Nanobody substitutions against a DUF6438 protein

Our target is a DUF6438 domain-containing protein from Sphingomonadaceae, and the sequence here may be just one domain of it.

Target sequence: MKTVKLAAACGALAALGACATAAPGVAPAPAAGAPTSIAISVGPCFGFCPVYDVRVAADGAVVFTGERHTAVLGTRERRAAPDVYRALAADLAPFRPADGSTTAVPCTVSITDMATYTITWTGAAGQQTVATHRGGCREGAGRDLDVVLRAVPQRLGIEDWMRQTTRPGVSRG

The site is mostly helical. The binder is a nanobody, numbered sequentially along its chain.

Starting nanobody: QVQLVETGGGLVQPGGSLRLSCTASGFIFSYSLMTWYRQAPGKQRELVAVILSGFGFINYTDSVRGRFTISRDNTKNMVYLQMNSLKPEDTAVYYCNVISGKSWGQGTQVTVSS

One side of the site runs from target D83 to F95, the other from R143 to R155, with E139 in a nearby loop. Small nonpolar residues such as A87, V147, V148 and A151 sit among charged ones such as D91, D144 and R155. All structures and binding effects here are model predictions, not experimental results.

A script chooses the substitutions, and each candidate is built from and compared with the current lead, initially the starting nanobody. Substitutions always refer to the binder.

Candidate 1. We begin with L33I and I58T. Binder L33, in CDR1, rests against target V148, A151 and R155, while I58, in CDR2, makes no steady contact. The pair ranks far worse, and the model cannot place the nanobody with confidence. Isoleucine branches closer to the backbone than leucine and may fit poorly, but we cannot separate the two changes.

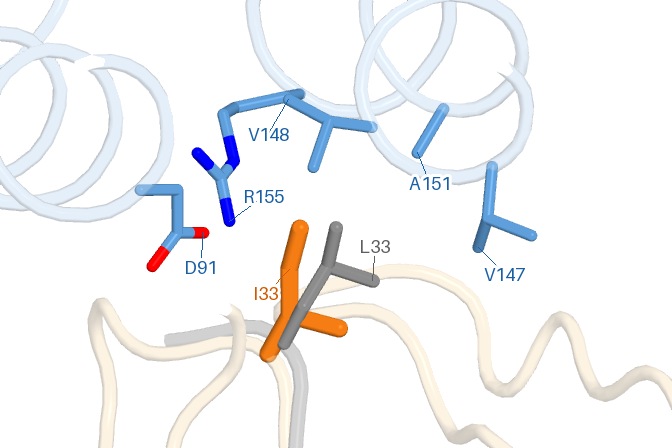
L33I is overlaid on the lead's pose near target V148, A151 and R155, with the old side chain gray, the new one orange and target residues blue. The close-ups each come from a single predicted structure, whose polar contacts are dashed; the text goes by what most predictions agree on, which may be fewer bonds.

Candidate 2. Next come V50S and F57L, both in CDR2. Binder V50 touches target V147, while F57 covers V147, R150 and A151 and makes a backbone hydrogen bond to Q154. This combination is computed to be unfavorable. S50 only grazes V147, and L57 keeps just A151. Binder L33 trades A151 and R155 for V147, and Y37 gains a hydrogen bond to target D144. The smaller side chains probably leave the nonpolar patch less well covered.

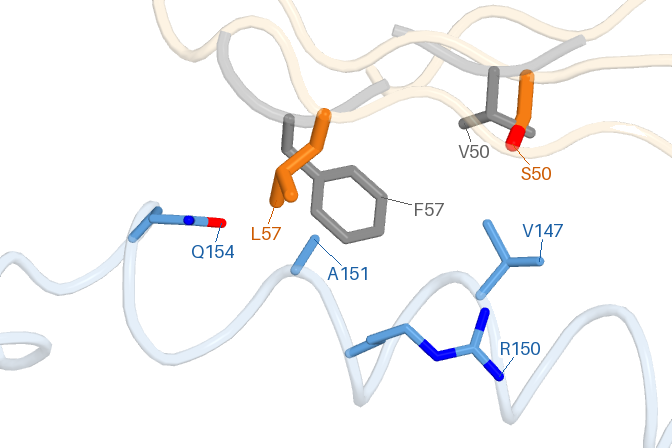
F57L and V50S are shown with target V147, R150, A151 and Q154.

Candidate 3. Now take L33V alone, at the leucine that meets target V148, A151 and R155. It is predicted to be very harmful, leaving no reliable pose. Valine is just as nonpolar in character, so reach and shape seem to matter here.

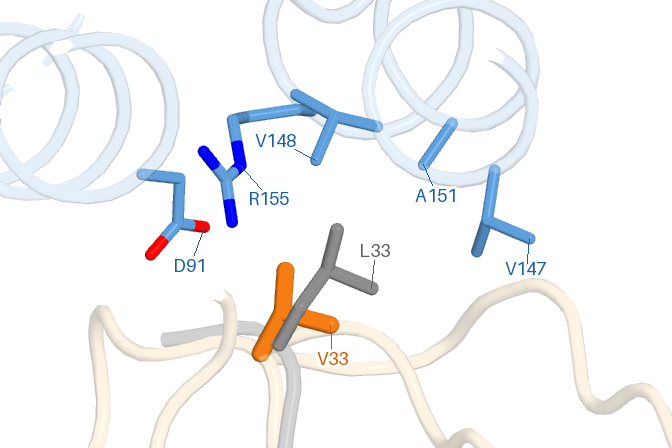
L33V is overlaid on the lead's pose near target V148, A151 and R155.

Candidate 4. Here F57L stands alone, replacing the ring that lies across target V147, R150 and A151. The design ranks far worse, and its placement is uncertain. A broad aromatic face probably covers this stretch of helix better than leucine can. The contacts do not explain why the loss was milder alongside V50S.

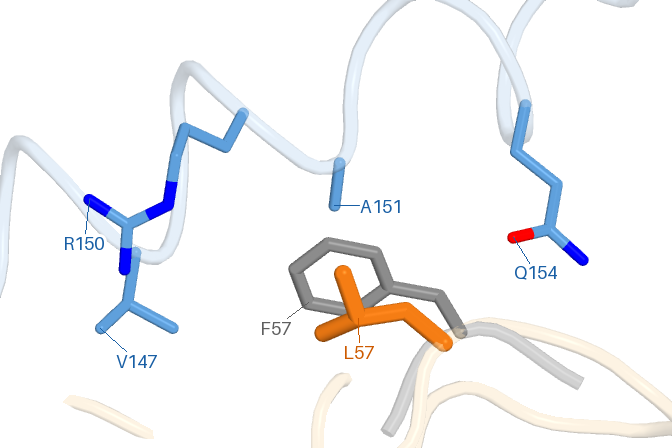
F57L is shown with target V147, R150, A151 and Q154.

Candidate 5. This one pairs L33I with F57Y, changing the leucine against target V148, A151 and R155 and the ring against V147, R150 and A151. The result is computed to be strongly unfavorable, with no dependable binding mode. L33I is shared with the first candidate, which makes it a suspect and leaves the tyrosine's effect open.

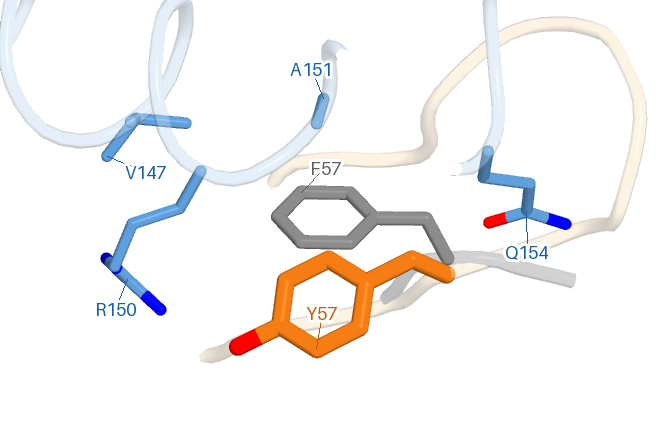
F57Y is overlaid on the lead's pose near target V147, R150, A151 and Q154.

Candidate 6. We turn to Y31K and S32D in CDR1. Binder Y31 contacts target D83 and V84 and makes a backbone hydrogen bond to R155, which S32 only brushes. Together they rank far worse, and the model settles on no convincing pose. Lysine may lose nonpolar packing, or aspartate may be repelled by nearby target D91.

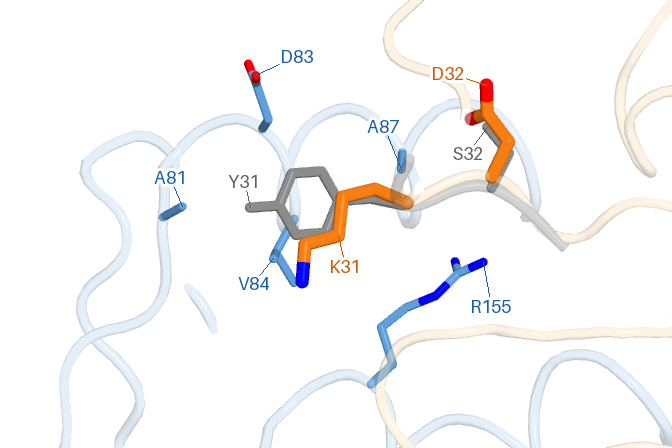
Y31K and S32D are overlaid on the lead's pose near target D83, V84, A87 and R155.

Candidate 7. Here F57L joins I99Y in CDR3. Binder F57 lies over target V147, R150 and A151, and I99 sits among D91, D144, V147 and V148. The prediction is that this is very harmful, and no trustworthy pose emerges. Tyrosine might crowd that space, but F57L alone already causes a large loss, so we learn little about position 99.

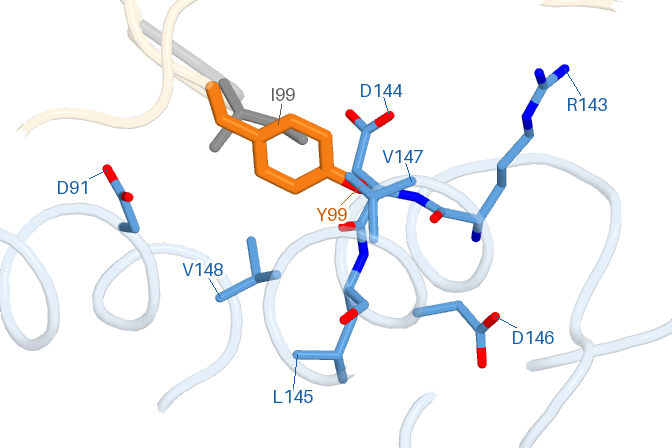
I99Y is overlaid on the lead's pose near target D91, D144, V147 and V148.

Candidate 8. Consider L33F with G56L. Binder L33 meets target V148, A151 and R155, while G56, in CDR2, lightly touches Q154. This candidate ranks far worse, without a well-defined pose. Both changes add bulk, and losing glycine may also strain the loop, so either could be responsible.

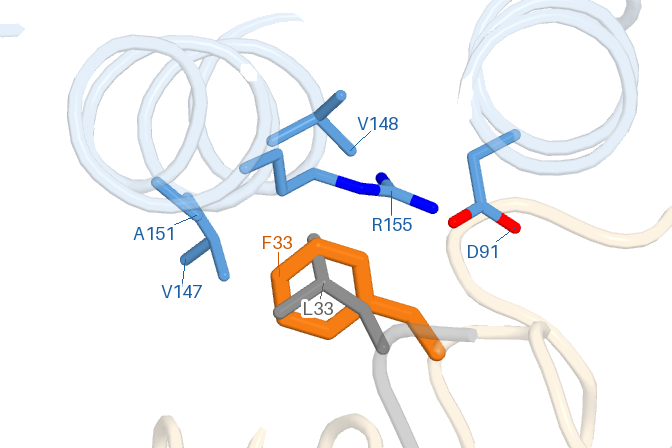
L33F is shown with target D91, V147, V148, A151 and R155.

Candidate 9. Now Y31L replaces the tyrosine that contacts target D83 and V84. It is predicted to be helpful and becomes the current lead. L31 keeps D83 and the backbone hydrogen bond to R155, and exchanges V84 for A87. A compact nonpolar side chain plausibly settles more easily against that small alanine.

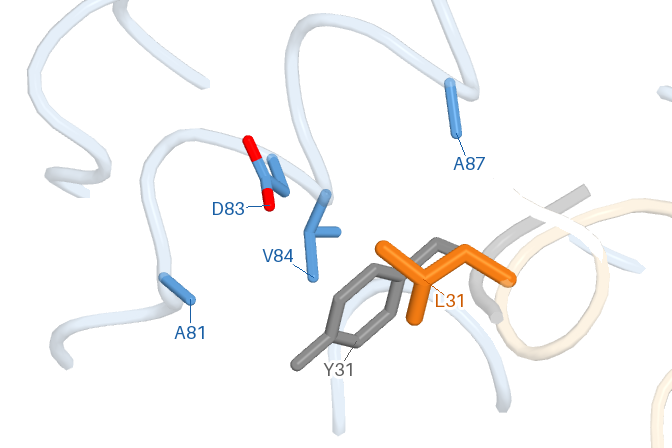
Y31L is shown with target D83, V84 and A87.

Candidate 10. From this lead we try L31W and F57Y. Binder L31 touches target D83 and A87, and F57 still covers V147, R150 and A151. The pair is computed to be highly unfavorable, and confidence in the pose is lost. Tryptophan may be too large for a spot that prefers leucine to tyrosine, although it is not tested alone.

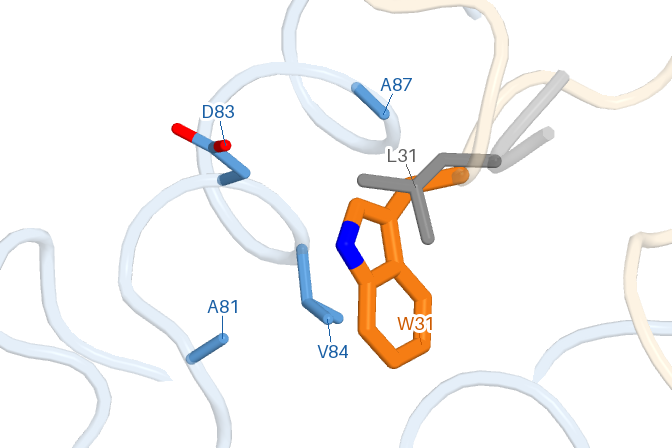
L31W is shown with target D83, V84 and A87.

Candidate 11. Next are I28K and L33Q, both in CDR1. In the current lead, I28 has no steady contact, and L33 rests on target V148 and A151. The design ranks far worse and has no reliable placement. A polar amide against those nonpolar residues is the likelier cause, though the lysine could contribute.

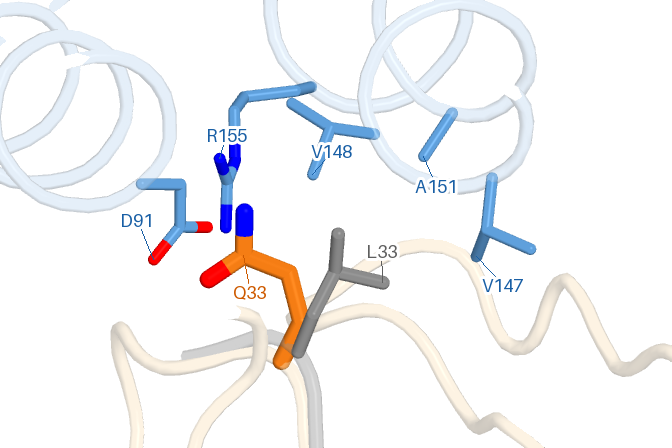
L33Q is overlaid on the lead's pose near target V147, V148 and A151.

Candidate 12. This time S32R accompanies F57Y. Binder S32 only skims target R155, while F57 contacts V147, R150 and A151 and hydrogen bonds to Q154 through the backbone. The combination ranks better, and both substitutions carry forward. R32 lies along target A87, A90 and D91, forming a salt bridge with D91, and binder L33 gains a backbone hydrogen bond to that same aspartate. Y57 packs against R150, A151 and Q154. The charge pairing is an appealing explanation, but neither change is isolated. Tyrosine is at least acceptable here, which suggests its partners caused the earlier losses.

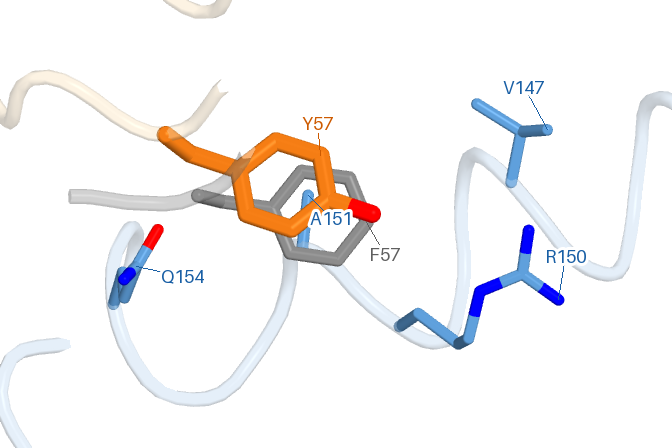
F57Y is shown with target V147, R150, A151 and Q154.

Candidate 13. In CDR3 we make I99P and S100G. Binder I99 contacts target D91, D144, V147 and V148, while S100 touches P94 and now hydrogen bonds to D144. This is computed to be favorable and gives us a new lead. P99 retains all but D91, and G100 makes a backbone hydrogen bond to D144. Elsewhere, binder Q44 and F55 gain hydrogen bonds to target E139 and Q154, respectively, and L47 reaches V147. Binder L31 loses D83 and R155, and R32 loses A87. Proline and glycine together may reshape the loop and let the nanobody tilt toward its framework face.

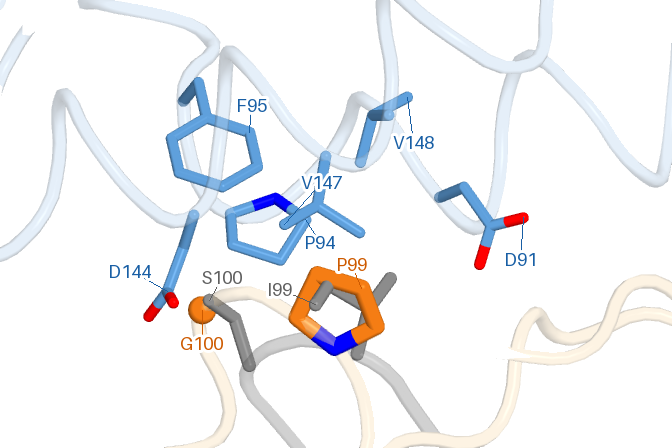
I99P and S100G are shown with target D91, P94, D144, V147 and V148.

Candidate 14. Now R32S comes with L33I. Binder R32 touches target A90 and forms the D91 salt bridge, while L33 packs against D91, V148 and A151. The changes are predicted to be very harmful. S32 hardly reaches D91, and I33 keeps the backbone hydrogen bond there but loses A151. Binder L31 and L52 pick up contacts, but Y37, Q44 and L47 lose theirs with target D144, E139 and V147. The missing salt bridge and the altered fit at 33 could both contribute.

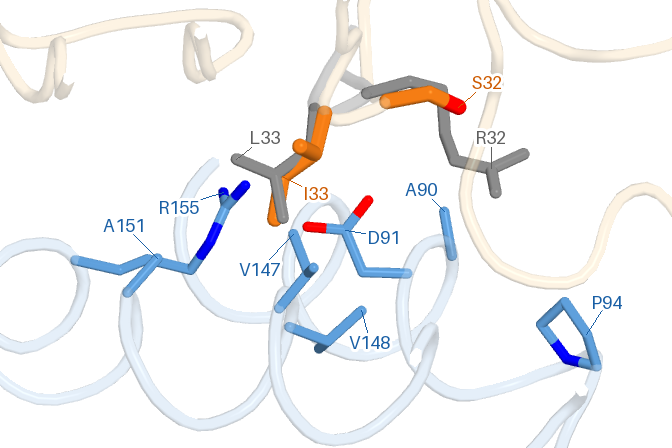
L33I and R32S are shown with target A90, D91, V148 and A151.

Candidate 15. We try L33F alone, replacing the leucine against target D91, V148 and A151. It ranks worse, so the lead stays. F33 keeps those contacts and adds V147, while binder L47 shifts from V147 to R143 and L31 regains its backbone hydrogen bond to R155. The contacts do not clearly explain the loss, though the larger ring may disturb the fit.

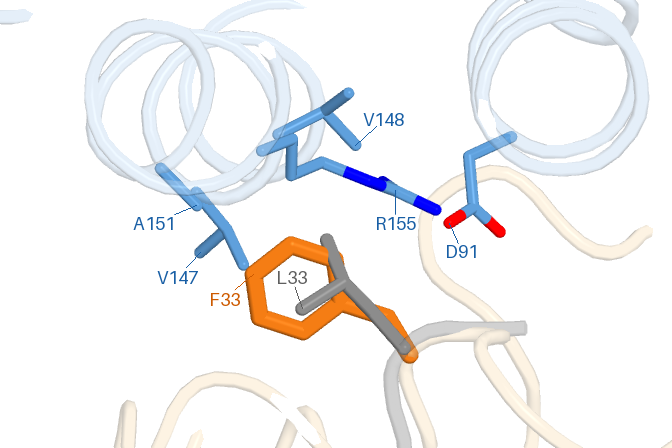
L33F is shown with target D91, V147, V148 and A151.

The best design overall is candidate 13, carrying Y31L, S32R, F57Y, I99P and S100G. It ranks far better than the start, and its predicted interface is confident.

Final nanobody: QVQLVETGGGLVQPGGSLRLSCTASGFIFSLRLMTWYRQAPGKQRELVAVILSGFGYINYTDSVRGRFTISRDNTKNMVYLQMNSLKPEDTAVYYCNVPGGKSWGQGTQVTVSS

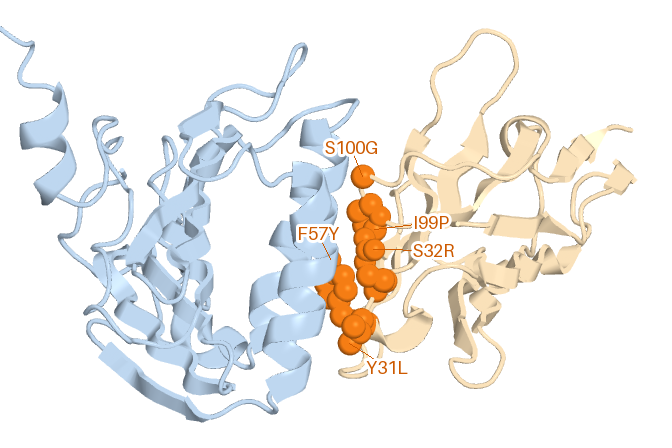
The final complex shows the target in pale blue and the binder in pale orange, with side chains that differ from the start as orange spheres.

So what does this target want? The predictions favor nonpolar cover for target V147, V148 and A151, supplied by binder L33, L47, V50, P99 and an aromatic ring at 57. Leucine is preferred at 33, where every replacement tried, alone or paired, ranks worse, and at 31, beside target A87.

Around that core, they favor polar partners: binder R32 for target D91, Y37 and the G100 backbone for D144, and Q44 for E139. The evidence for R32 with Y57, and for P99 with G100, comes from pairs. The clearest things to avoid are valine or phenylalanine at 33 and leucine at 57. With less certainty, the predictions also discourage isoleucine or glutamine at 33, lysine or tryptophan at 31, aspartate at 32 and serine at 50.